# Shaping a nanobody around a lysine of sigma-24

A lysine projects from a largely hydrophobic helix of the target, offering a positive charge among nonpolar neighbors. The target is RNA polymerase subunit sigma-24 from Dyadobacter, possibly just one domain of it, and the binder is a nanobody.

Target sequence: MEFPNRQILHRITEGDKAAFSQLCGYFHIPAFKLCAVVLKDEQEAELVIRNVFDKIWEERCDLETKDDFQSYLFASLKNQIFVQMRKYQDPVARQQYLDKMHVMSTR

Starting nanobody: QVQLVESGGGLVQSGDSLRLSCTASGRTFSILAMGWYRQAPGKRRELVADIYSDGSTIYADSVKGRFTISRDNTKDTVYLQMNSLKPEDTAVYYCNALDLSSFKVYWGKGTQVTVSS

Folding the sequences together gives this model.
């Protein structure tokens, strides 16, 4: 019942950049904390966030079809964190990330 | 569902130290991160420091080496030790916590820190 509601998502599908900026601003801090717990680097966390929101904007015509924007955002962040971690060439770190994300998603 | 209470703010002189504390209460079992943001007049709220459930920390560049975030063994209280304070550190300091189960950040009411020259 909270933010975002259908009306703000509809405005974003129509190209309303102010509405999109409001969406990005609302979620930036939770997104940053999630990314930073794994990446442990402010710049890498900000890069992941930028890439995720850029993709959301690119695919904005589908936003009203999402049942739950928070779940969509969380899944998008998890996927992009995994992409970023491919740079590390450390399979143990990647597996620990996947295990941590699995525990979080089961509840 | 989570309440955060800050304490420790005040008026100090340049070069002084302060210690802020923040205690979380309520449904705290899935808090992933706690930390501090600050907002000076006319500025955006900016990160100061975070501490995560695995004990790792992140600091803004402007406070590295001067500020230290820590968590006591109660797990529900974090501290921000602020050394070598500068007038530029003057701001309202907000405690915050990320609850992973709701993917939501909770905020305290803030505590004022004022550093005179």

Every structure and outcome here comes from computation, and none has been confirmed by experiment. Residues are numbered sequentially along each chain, without an antibody numbering scheme.

## CDR2 and the target's lysines

Round 1 tries Asp50Ser + Ser56Tyr. The binder's Asp50 forms a salt bridge with that central lysine, target Lys33, while Ser56 rests against target Lys40. Making these CDR2 swaps in the binder greatly weakens predicted binding. No reliable pose emerges. Losing the charge pair could be responsible, as could crowding by the tyrosine, and the paired swap cannot separate the two.

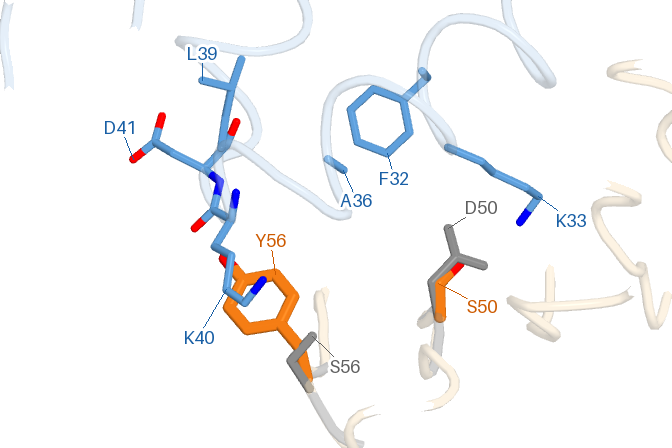
Asp50Ser + Ser56Tyr laid onto the earlier pose near target Lys33 and Lys40, with old side chains gray, new ones orange and target residues blue. In every panel, a dashed line is a polar contact in that particular model; the description keeps to bonds found in a majority of the models.

Round 2 makes Tyr52Gly, at a CDR2 ring that lies against target Ala36 and Val37. The swap is predicted to weaken binding sharply. The nanobody can no longer be placed with confidence, probably because glycine leaves this nonpolar patch uncovered and loosens the loop.

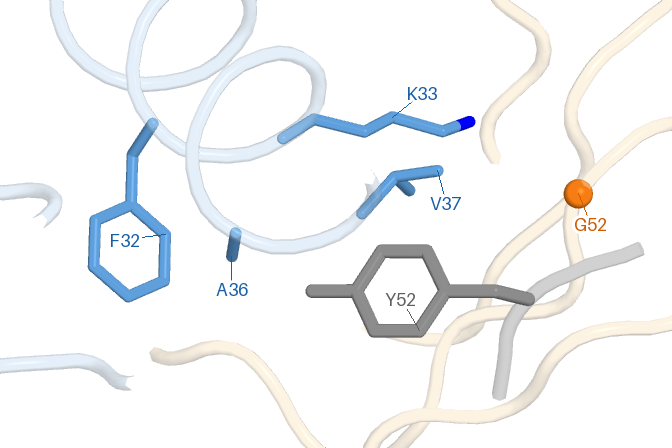
Tyr52Gly beside target Phe32, Lys33, Ala36 and Val37.

Round 3 tests Tyr59Phe, at a CDR2 position with no consistent target contact. Set against the best design so far, still the starting nanobody, the variant has about the same predicted binding. Phe59 also stays clear of the target, although binder Leu98 picks up target Leu34. The lost hydroxyl seems to matter little, and the swap is not kept.

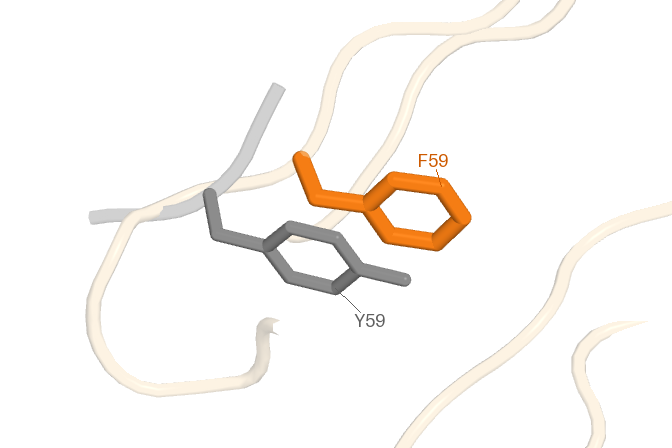
Tyr59Phe, with no target residue near enough to draw.

## The central helix and its flanks

Round 4 introduces Asn96Lys, where the asparagine hydrogen-bonds to target Lys33. This CDR3 swap in the binder causes a large drop in predicted binding. The model finds no dependable pose. A likely reason is that a hydrogen-bond acceptor has given way to a longer, positive side chain that repels Lys33.

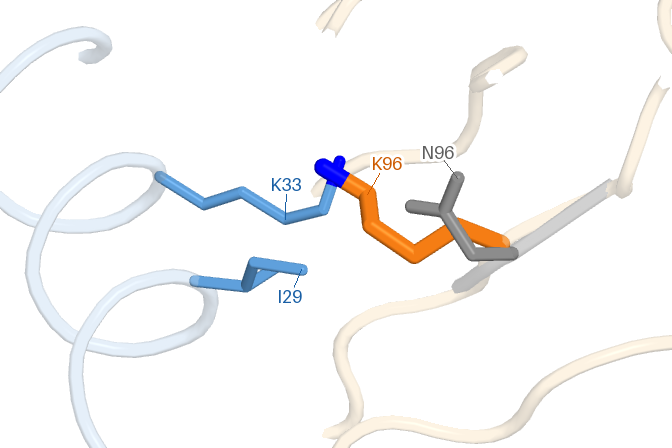
Asn96Lys laid onto the earlier pose, near target Ile29 and Lys33.

Round 5 combines Ile58Leu + Val105Ala. In CDR2, Ile58 touches target Lys40, and in CDR3, Val105 covers target Ile29 and Pro30. The pair weakens predicted binding, and the placement becomes uncertain. Alanine may be too small to cover its patch, but either swap could contribute.

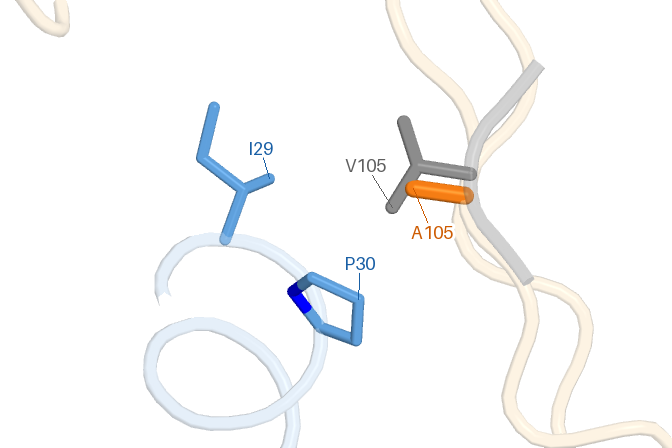
Val105Ala next to target Ile29 and Pro30.

Round 6 makes Leu32Pro, at a CDR1 residue that leans on target Val37. Compared with the best design so far, the variant has superior predicted binding and is carried forward. Proline keeps the Val37 contact. Elsewhere, binder Tyr52 reaches target Lys40, Ile58 reaches target Asp41, and Asn96 packs against target Lys33, while Leu98 lets go of target Pro30. Proline restricts the backbone, so it may hold CDR1 in a shape that helps neighboring loops settle.

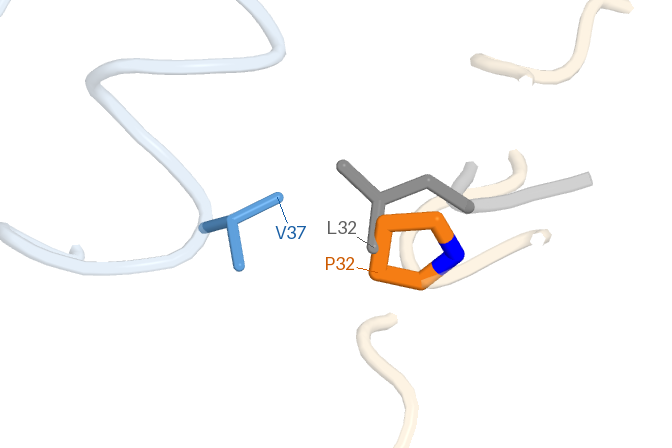
Leu32Pro beside target Val37.

## The hydrophobic pocket and the polar rim

Round 7 pairs Asp50Thr + Phe103Leu. Asp50 is the salt-bridge partner of target Lys33. The binder's Phe103 sits in a pocket lined by target Pro30, Ala31, Leu34, Gln70, Leu73, Phe74 and Leu77, and its backbone hydrogen-bonds to Gln70. Changing these CDR2 and CDR3 residues greatly weakens predicted binding, leaving no trustworthy pose. Threonine lacks the charge and leucine fills less space, so either loss might explain it.

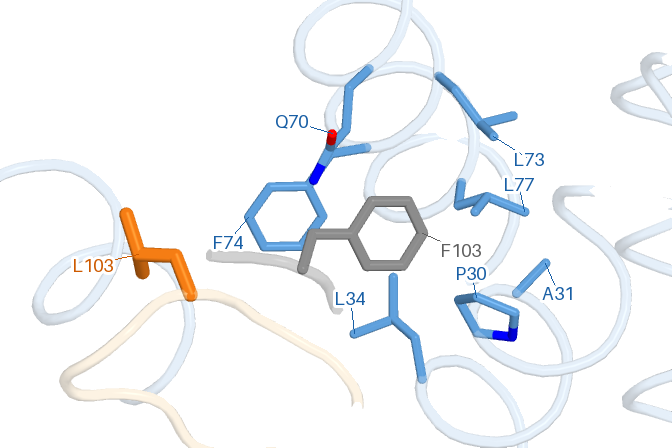
Phe103Leu laid onto the earlier pose, among target Pro30, Ala31, Leu34, Gln70, Leu73, Phe74 and Leu77.

Round 8 tries Asp54Tyr, at the CDR2 aspartate that forms a salt bridge with target Lys40. The swap weakens predicted binding by a wide margin. The complex has no well-defined arrangement, which suggests that a bulky neutral ring cannot stand in for a small acid opposite this lysine.

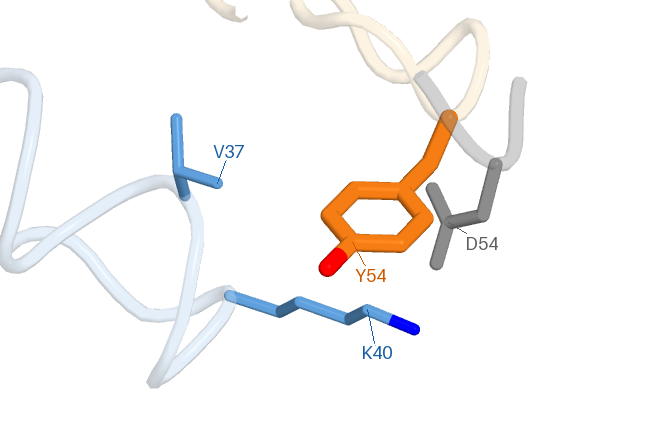
Asp54Tyr near target Val37 and Lys40.

Round 9 brings Ile58Leu + Ser102Glu. Ile58 now contacts target Lys40 and Asp41, and Ser102 in CDR3 makes a backbone hydrogen bond to target Gln70. Against the best design so far, the variant's predicted binding proves superior, and both swaps are kept. Leu58 shifts onto target Phe32, a natural nonpolar partner, while Glu102 retains the backbone bond. The new packing may help, though neither swap is tested alone. Because Ile58Leu also appears in round 5, suspicion for that loss now leans toward Val105Ala.

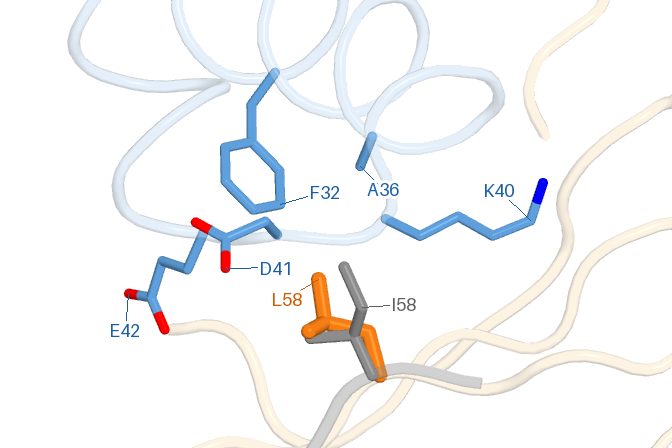
Ile58Leu among target Phe32, Ala36, Lys40, Asp41 and Glu42.

Round 10 tests Phe103His, at the ring occupying the pocket between target Pro30, Leu34 and Phe74. This CDR3 swap in the binder severely weakens predicted binding. The nanobody adopts a different pose, with His103 against target Phe82 and Met85. Histidine is aromatic but smaller and more polar, and probably suits the greasy pocket poorly.

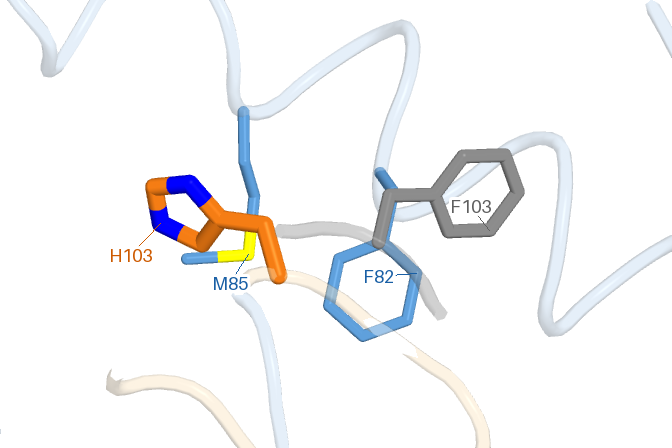
Phe103His near target Phe82 and Met85, with the old binder laid onto the new pose.

## Packing along the helix

Round 11 makes Tyr52Val, where the tyrosine now spans target Ala36, Val37 and Lys40. The swap is expected to weaken binding greatly, and no convincing pose is found. Taken with the glycine result, this suggests that a short hydrophobic side chain cannot replace the ring's reach and flat surface.

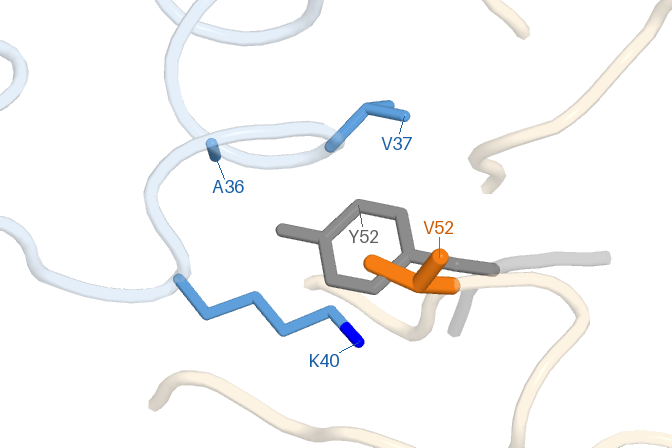
Tyr52Val beside target Ala36, Val37 and Lys40.

Round 12 combines Gly35Pro + Phe103Leu. Gly35 in CDR1 only grazes target Lys33, whereas Phe103 fills the hydrophobic pocket. Measured in the model against the best design so far, binding is far inferior, with no settled pose. Proline may distort the strand at position 35, and leucine may underfill the pocket. Both losses involving Phe103Leu include another swap, so its own cost remains uncertain.

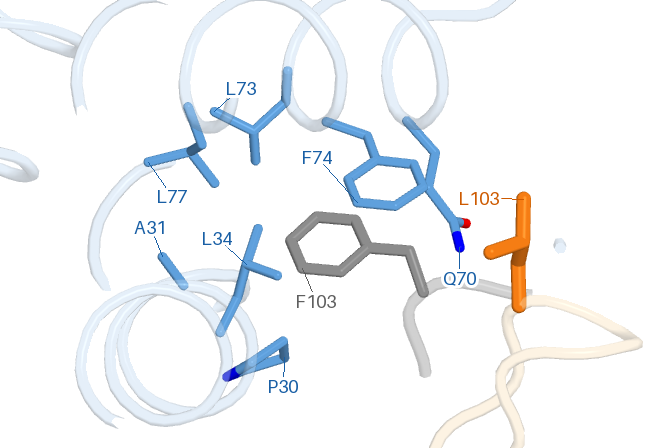
Phe103Leu laid onto the earlier pose, in the pocket that includes target Pro30, Leu34, Leu73 and Phe74.

Round 13 tries Ser56Thr + Val105Glu. Ser56 adjoins target Lys40, and Val105 now touches target Ile29, Pro30 and Lys33. These CDR2 and CDR3 swaps in the binder bring a steep fall in predicted binding. The model cannot dock the variant confidently. Despite the nearby lysine, glutamate may be a poor cover for Ile29 and Pro30, although threonine's extra methyl could also interfere.

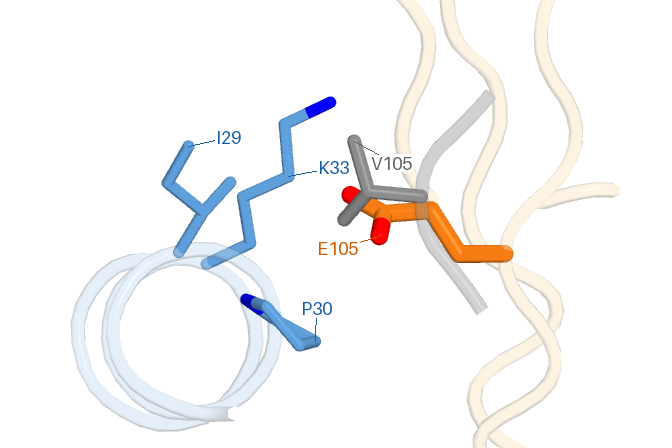
Val105Glu near target Ile29, Pro30 and Lys33.

Round 14 makes Tyr52Leu + Leu58Ile. Tyr52 lies across target Ala36, Val37 and Lys40, and Leu58 meets target Phe32. The pair strongly weakens predicted binding and yields no reliable pose. Isoleucine is accommodated at position 58 in earlier designs, so the missing ring is the likelier cause, in line with the glycine and valine results.

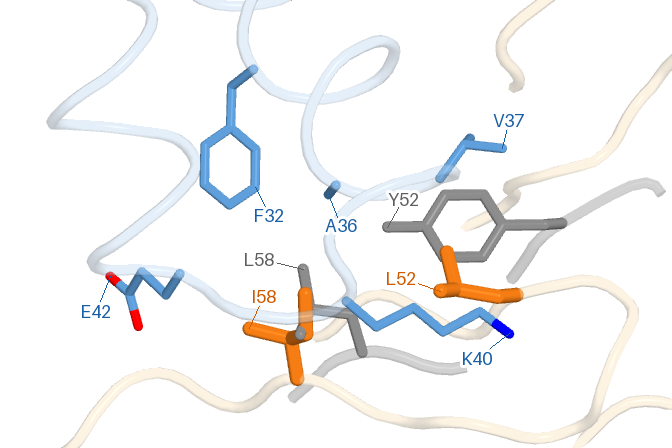
Tyr52Leu + Leu58Ile near target Phe32, Ala36, Val37, Lys40 and Glu42.

## CDR1 and CDR3 across the site

Round 15 tests Ile31Leu + Val105Ser. Ile31 in CDR1 has no persistent target contact, while Val105 rests on target Ile29, Pro30 and Lys33. Beside the best design so far, the variant shows far inferior predicted binding, and its pose is unresolved. Alanine, glutamate and serine at position 105 all accompany losses. That points to a need for valine's nonpolar bulk, though each comes with a second swap.

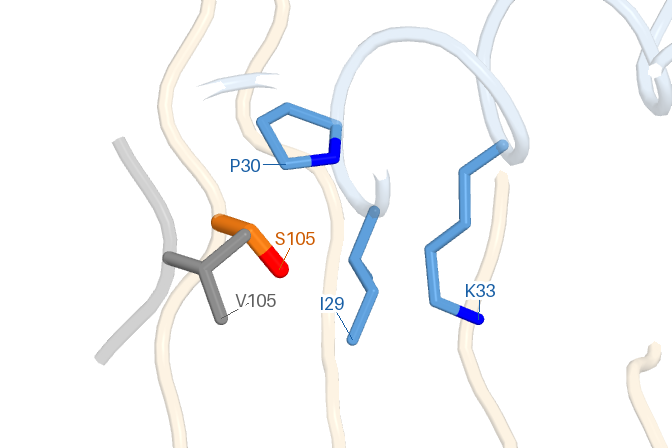
Val105Ser beside target Ile29, Pro30 and Lys33.

Round 16 pairs Ala33Ser + Phe103Trp. The binder's Ala33 lightly brushes target Lys33 and Val37, and Phe103 occupies the pocket. These CDR1 and CDR3 swaps in the binder strengthen predicted binding, and both are kept. Ser33 hydrogen-bonds to target Lys33. Trp103 preserves the pocket contacts and the backbone bond to Gln70, and adds a hydrogen bond to the backbone of target Pro30.

Nearby, binder Tyr37, Arg45 and Leu58 gain contacts with target Lys33, Ile29 and Asp41, respectively. Binder Leu98 loses target Leu34, Leu100 loses target Phe74, and Glu102 loses its bond to target Gln70. Both new side chains plausibly help by supplying a polar partner without sacrificing fit, but the credit cannot be divided.

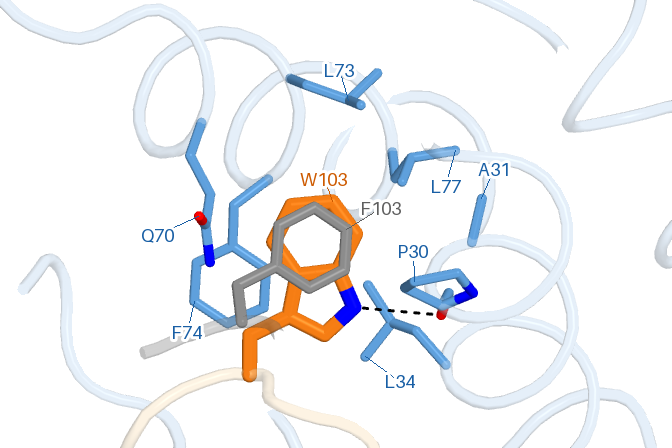
Phe103Trp among target Pro30, Ala31, Leu34, Gln70, Leu73, Phe74 and Leu77.

## What this target asks of a binder

The best design overall carries Leu32Pro + Ala33Ser + Ile58Leu + Ser102Glu + Phe103Trp. Its predicted binding is far better than that of the starting nanobody, and its modelled interface is moderately confident.

Final nanobody: QVQLVESGGGLVQSGDSLRLSCTASGRTFSIPSMGWYRQAPGKRRELVADIYSDGSTLYADSVKGRFTISRDNTKDTVYLQMNSLKPEDTAVYYCNALDLSEWKVYWGKGTQVTVSS

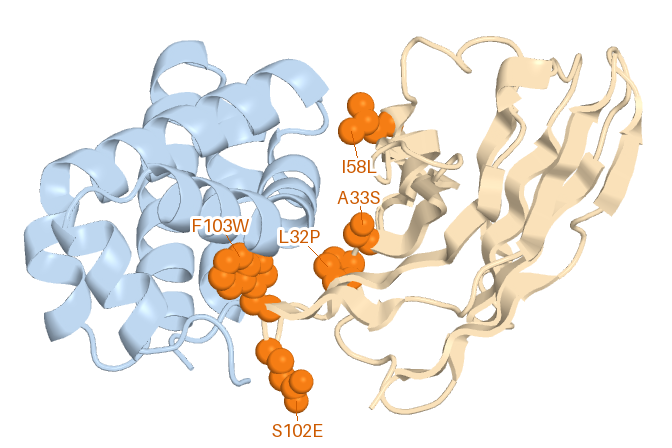
The final complex, with the target pale blue, the binder pale orange and side chains that differ from the start as orange spheres.

The predictions favor surrounding target Lys33 with oxygen-bearing partners, namely the binder's Asp50, Asn96 and Ser33, and pairing target Lys40 with binder Asp54. They favor a large, mostly hydrophobic aromatic at binder position 103, with tryptophan in the best design, and a tyrosine at 52 to cover target Ala36 and Val37. Binder Pro32 suits the contact with target Val37. With less direct evidence, binder Leu58 suits target Phe32, and binder Val105 suits the surface around target Pro30.

The same predictions argue against a positive charge at binder position 96, removing the acids at 50 or 54, trading the ring at 52 for a smaller side chain, putting histidine or leucine at 103, and making 105 small or polar. The warnings about position 50, position 105 and leucine at 103 are the most tentative, since they rest only on paired swaps.